# Substitutions in a minibinder against a Bacillus altitudinis DNA recombinase

The starting design was a 63-residue minibinder modelled against a DNA recombinase sequence from Bacillus altitudinis.

Target: MEEKGSECTAPTINEDTLQRAVIKYINELLANRESLLSTLQKNIATILNEENDRATDDIDSKLDELQMELLKQAKSKNDYDDVGDDIYRLREQKQNALVVNAEREGRRQKIAELTAFLNEQSHELDEYDEQLVRRLIEKVTIYNSDLTIEFKSGIERQIEM

Starting design: RPPLFILEFDYNKKTVRLTVPGTDKEYTFPFGAKYSELTEEEQKVLEKVYSKIGKLFLENLIN

Here is the predicted structure of the unmutated complex.
Amino acid sequence: MEEKGSECTAPTINEDTLQRAVIKYINELLANRESLLSTLQKNIATILNEENDRATDDIDSKLDELQMELLKQAKSKNDYDDVGDDIYRLREQKQNALVVNAEREGRRQKIAELTAFLNEQSHELDEYDEQLVRRLIEKVTIYNSDLTIEFKSGIERQIEM
Amino acid sequence: RPPLFILEFDYNKKTVRLTVPGTDKEYTFPFGAKYSELTEEEQKVLEKVYSKIGKLFLENLIN
């Protein structure tokens, strides 16, 4: 029976070295906690701006008006192709706005979680905790000899392997 | 220079998305997924990721 890579003897990436590099960059984040908390509070205030919520409300109001107009035209047997086209277009616009609102809610939750982490952690980390680290990380990009970590704050750090 | 792999973490959906840039290939794994239950293609791409970083960000996501 063939073995498929279960017995790899290639040089082991030193996870201790990578873990310490991740801890180092998280501790740099904590060293800038006051500035980062101020920035996160401004970002949350910007997200709570209701302009996109208003755009969705405007679409709903227009849909309500067109639906009532469609009912009036159906009762009078007038031509209502234009109203139907407008309704379909507005529903598409609403669907797109719902996607934008969901993405905004996702960003708000990322900011809230990073804020909670910064408020909970009063000292530097001295050991790697994957569950804690994952609360801070948005994306990891892996290159041939290094990686880049994007934190939920938007900060990026490069770690050479 | 192009990246080899991109991992994107969605803590709310409890998934990790693995993208292989330069291809159309994208894989989504729920947290806690069992390696033995993945497709052969998923296993092969994960082993390439493991060869670069071990299980550094994946230790409890894919068993």

The binder's first strand paired with the target's strand through backbone hydrogen bonds to E138, V140 and I142. Binder K52 and I53, on a helix, also rested on I142, while L56 and F57 in the following loop met a largely hydrophobic patch including target L18, V22 and I137. All structures were computed, and every statement about binding is a prediction from the modelled interface, not a measurement.

## L4V and S51M

For the L4V/S51M variant, predicted binding was weaker than the starting design's. Binder V4 kept leucine's contacts with target I142, Y143 and N144. M51 reached target I44, where serine had no steady partner, but the binder sat differently. Neither substitution could be blamed alone.

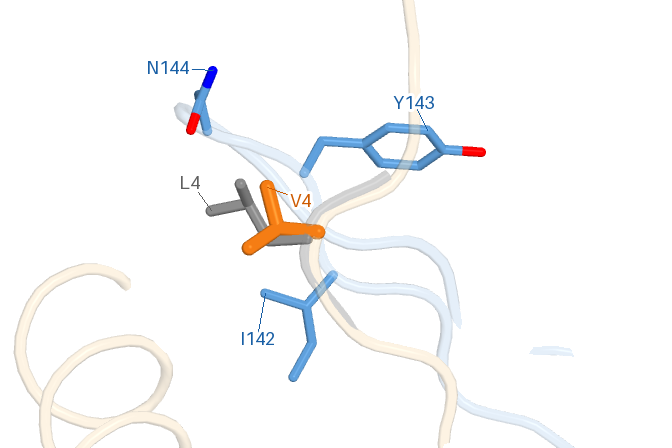
L4V beside target I142, Y143 and N144, with the old side chain gray, the new one orange and target residues blue. The close-ups each come from a single predicted structure, whose polar contacts are dashed; some don't hold up in repeat predictions, and the text doesn't count them.

## L56V

L56V made predicted binding stronger, and this variant became the current lead. Leucine had packed against target L18 and Y128. Valine kept both, added E15 and Q19, and formed a backbone hydrogen bond to Y128. Binder S51 and I53 also reached target T12 and I13, suggesting that the shorter side chain let this region settle closer.

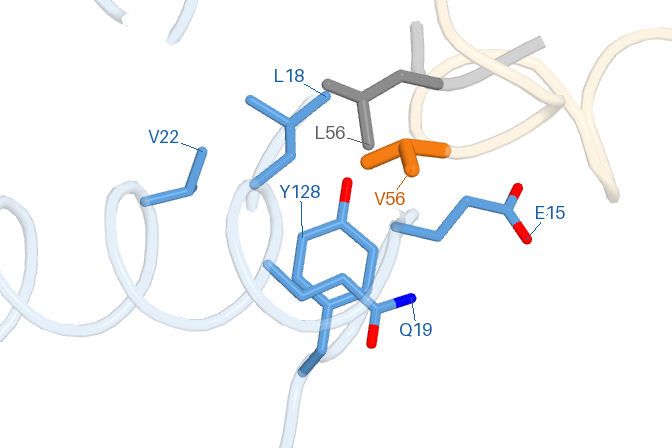
L56V among target E15, L18, Q19, V22 and Y128.

## L4T and Y11Q

The predicted effect of L4T with Y11Q on affinity was strongly detrimental. Binder T4 traded packing on target Y143 and N144 for a hydrogen bond to N144. In the loop, Y11 had covered target E113, R134 and R135, whereas glutamine met only R135. Both losses of packing may have mattered.

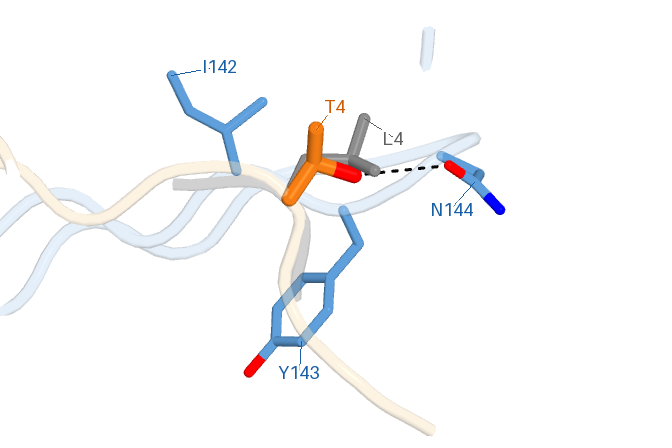
L4T beside target I142, Y143 and N144.

## F5L and L7K

Against the current lead, F5L with L7K was predicted to be weaker. Both strand positions kept their backbone bonds, and binder L5 still packed on target I142. K7 lost leucine's packing on target V140, plausibly a poor neighbour for a charge, though its effect was not isolated.

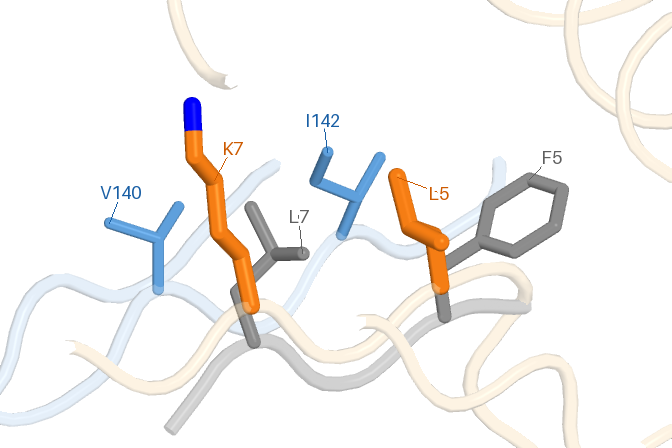
F5L and L7K with target V140 and I142.

## D24G

With D24G, expected binding was on par with the current lead's, which was retained. Neither aspartate nor glycine in this binder loop touched the target steadily, which probably explained the tolerance.

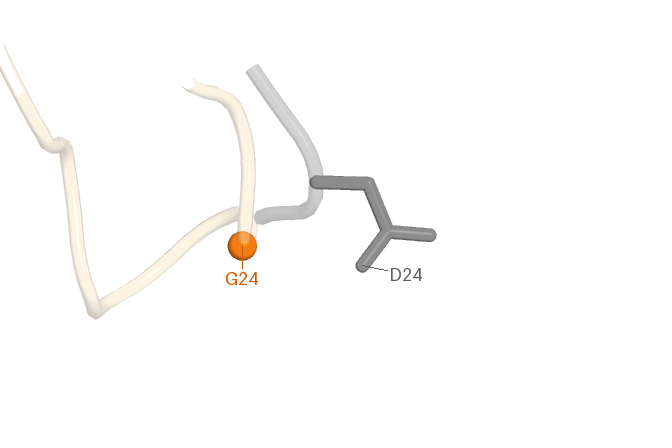
D24G, with no target residue close enough to draw.

## L7E and F9Y

L7E and F9Y together made predicted binding much weaker. Binder Y9 kept phenylalanine's contacts with target I137 and E138 and added R134. E7, like lysine earlier, held the backbone bond to target V140 but lost the packing, again hinting that this position needed a hydrophobic side chain.

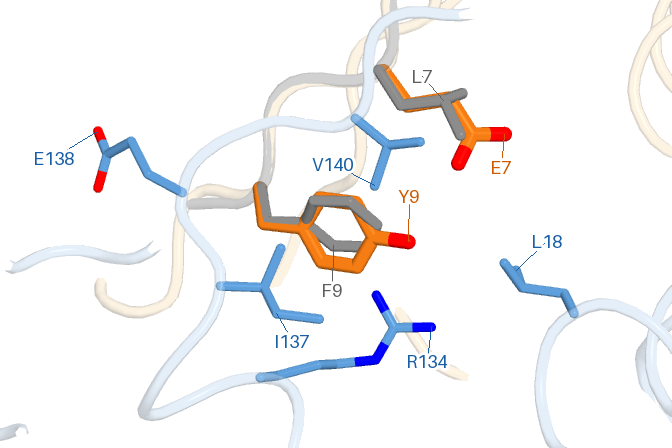
L7E and F9Y with target L18, R134, I137, E138 and V140.

## K52M

The modelled effect of K52M on affinity was severely detrimental. The binder's helical lysine had packed on target I142 and hydrogen-bonded to I13 and to both the backbone and side chain of N144. Methionine only packed, on I142 and N144, and the binder shifted. The lysine's amino group likely served as an anchor.

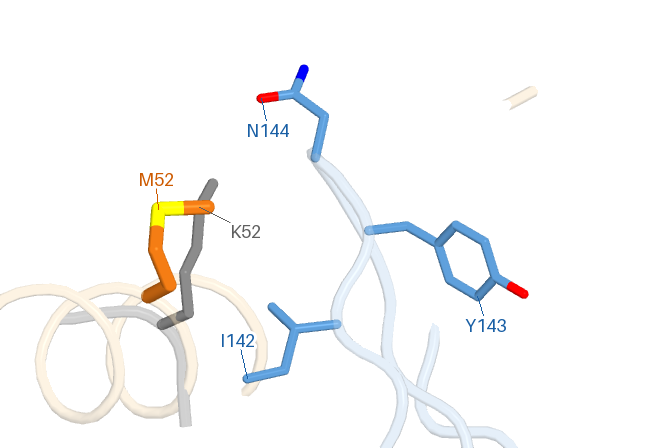
K52M beside target I142, Y143 and N144.

## L4F and F57Y

Compared with the current lead, L4F with F57Y was far weaker in prediction. Binder F4 lost target Y143. F57 had nestled among target L18, V22, V133, I137, V140 and I149, but tyrosine touched only E15 and L18. Its hydroxyl may have been hard to bury there, although L4F could also have contributed.

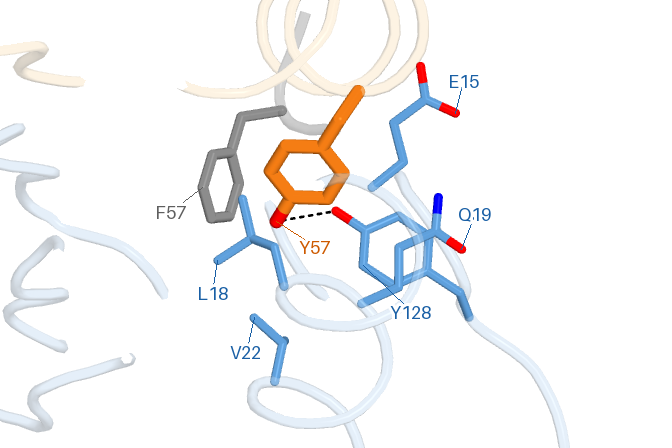
F57Y near target E15, L18, Q19, V22 and Y128.

## I53R

For the I53R variant, expected binding was weaker than the current lead's. Isoleucine had packed from the binder's helix onto target I13 and I142. Arginine found no steady partner, and neighbouring K52 lost I142 too. A long, charged side chain apparently did not suit this nonpolar spot.

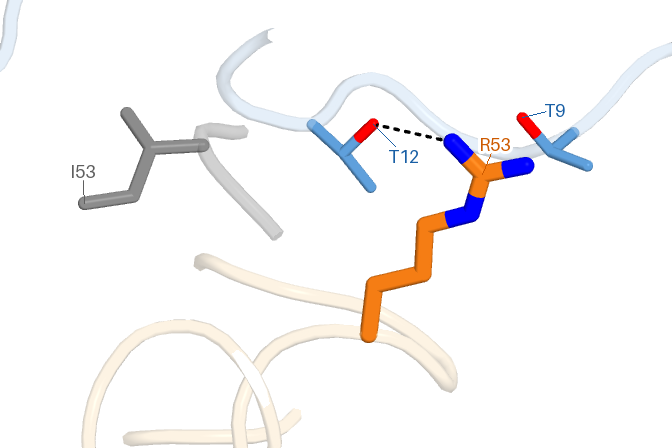
I53R near target T9 and T12.

## L58E and L61N

L58E with L61N made modelled binding far weaker. Binder position 58 lacked steady target contacts before and after. L61 had packed on target R134, while asparagine only grazed target K24. The binder shifted, and the pair left the cause unresolved.

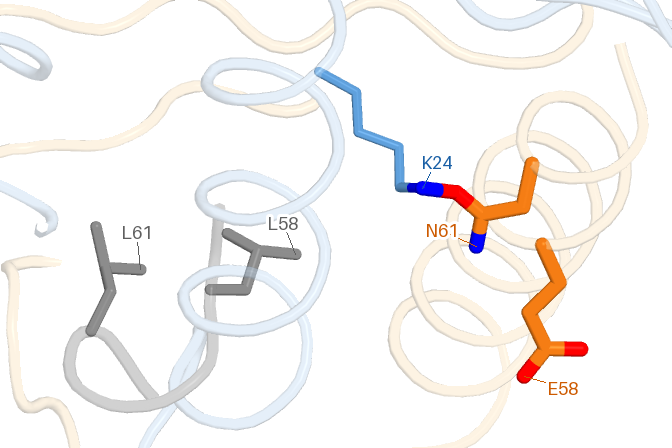
L58E and L61N, with target K24.

## K55R

K55R was expected to have essentially no effect on affinity and was not carried forward. This binder loop position hydrogen-bonded to target E15 through its backbone, and arginine preserved both that bond and the positive charge.

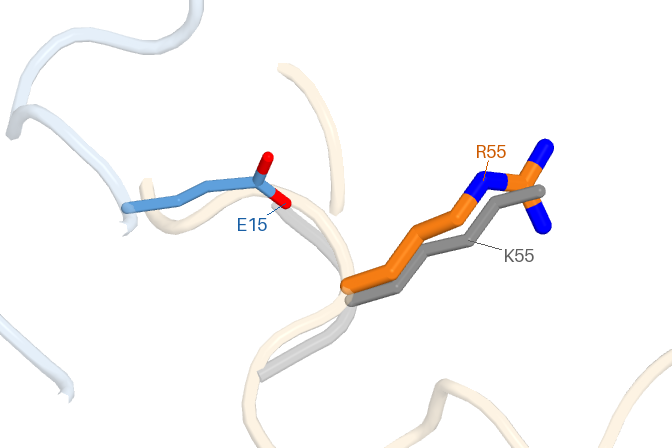
K55R beside target E15.

## Y11F and F57M

Relative to the current lead, Y11F with F57M was predicted to be much weaker. Binder F11 kept target R134 but exchanged E113 and R135 for Y25. M57 left phenylalanine's hydrophobic pocket and touched only target I23, and the binder docked differently. Methionine may have filled the pocket poorly, but Y11 had also lost its hydroxyl.

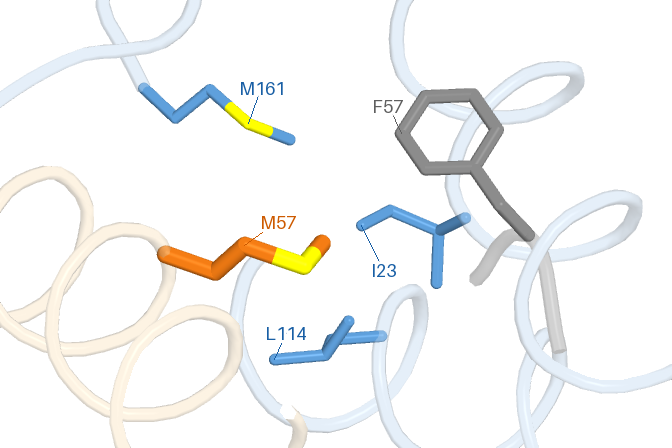
F57M with target I23, L114 and M161.

## P3T and K52V

For the P3T/K52V variant, predicted binding fell far below the current lead's. Binder T3 packed on target T141 and Y143 as proline had. V52 retained only target I142, losing lysine's hydrogen bonds, and the binding mode changed. This echoed K52M, though P3T was not tested alone.

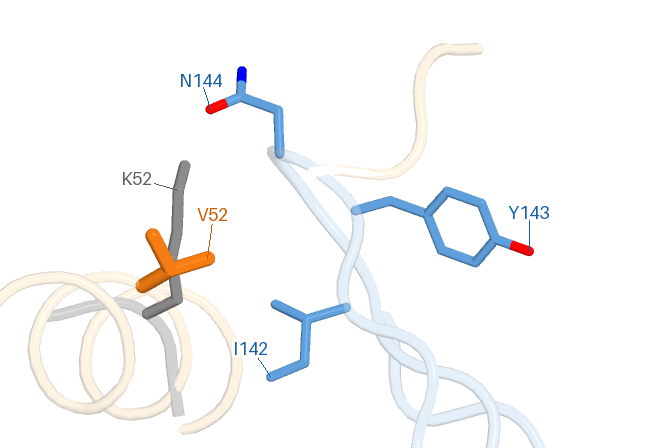
K52V beside target I142, Y143 and N144.

## L58E

L58E alone made predicted binding much weaker, so it could have accounted for the earlier result with L61N. Neither residue contacted the target steadily, leaving no direct explanation. The binder shifted and its F57 lost target V22. Repulsion from nearby target E130 or a disturbed binder loop were possible causes.

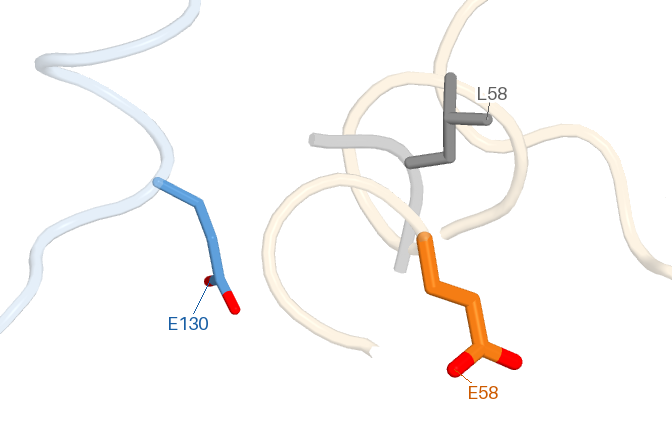
L58E near target E130.

## L4M and K55E

The computed effect of L4M with K55E on affinity was strongly detrimental. Binder M4 kept all of leucine's contacts, while E55 lost the backbone bond to target E15. Repulsion between the glutamates was a plausible cause, though not an isolated one.

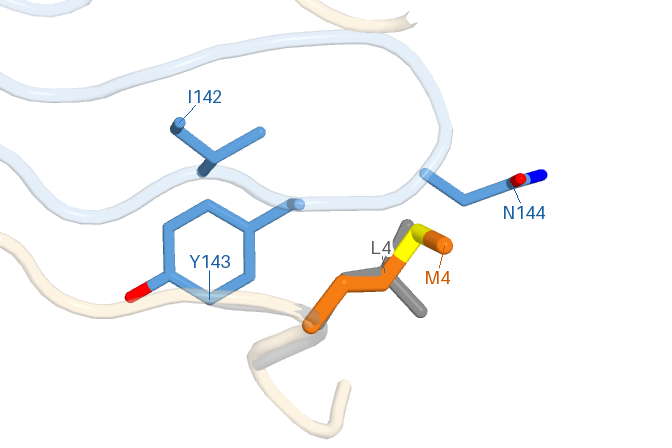
L4M beside target I142, Y143 and N144.

## K55H and N60D

Against the current lead, K55H with N60D was predicted to be stronger, and both were carried forward. Binder H55 kept the backbone bond to target E15. N60 had packed on and hydrogen-bonded to target E130, whereas aspartate formed a salt bridge with target R134, despite lying near E130's like charge. Binder I53 also gained target L18, while L61 lost R134. The salt bridge may have helped, but neither substitution was tested alone.

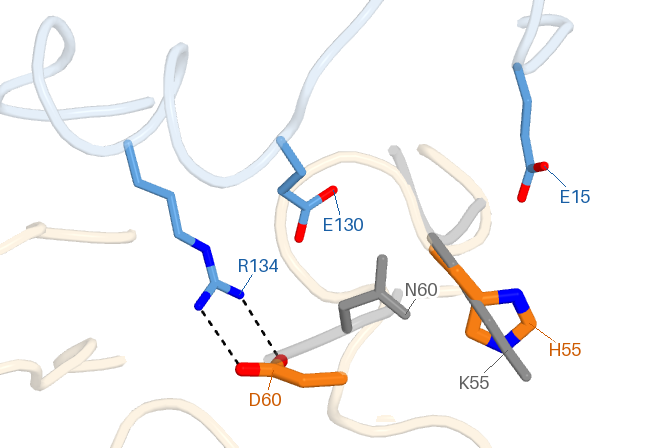
K55H and N60D with target E15, E130 and R134.

## Final design

The best design combined L56V, K55H and N60D. Its modelled interface was confident, and its predicted binding was far stronger than the starting design's.

Final sequence: RPPLFILEFDYNKKTVRLTVPGTDKEYTFPFGAKYSELTEEEQKVLEKVYSKIGHVFLEDLIN

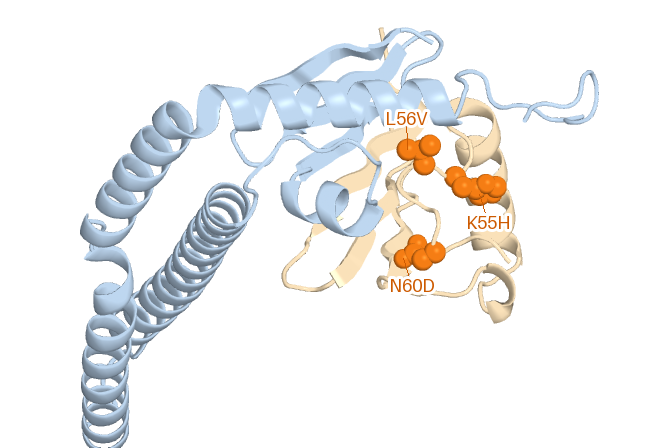
The final complex, with the target pale blue, the binder pale orange and the substituted side chains as orange spheres.

## What the target wants

The predictions favored a binder strand paired with target E138, V140 and I142, supported by hydrophobic packing. Binder L7 covered target V140, I53 met I13 and I142, and F57 filled the pocket around V22 and I137. Compact valine was preferred to leucine at binder position 56. Binder L4 and Y11 looked worth keeping, although, like L7 and F57, they were changed only in pairs.

Among polar contacts, the predictions favored lysine at binder position 52, hydrogen-bonded to target N144. Lysine, arginine or histidine at 55 preserved the bond to target E15, and aspartate at 60, introduced alongside H55, paired with target R134.

They disfavored nonpolar replacements for binder K52, arginine at 53 and glutamate at 58. On the less certain evidence of paired substitutions, they also disfavored a charge at 7, glutamate at 55, and tyrosine or methionine at 57.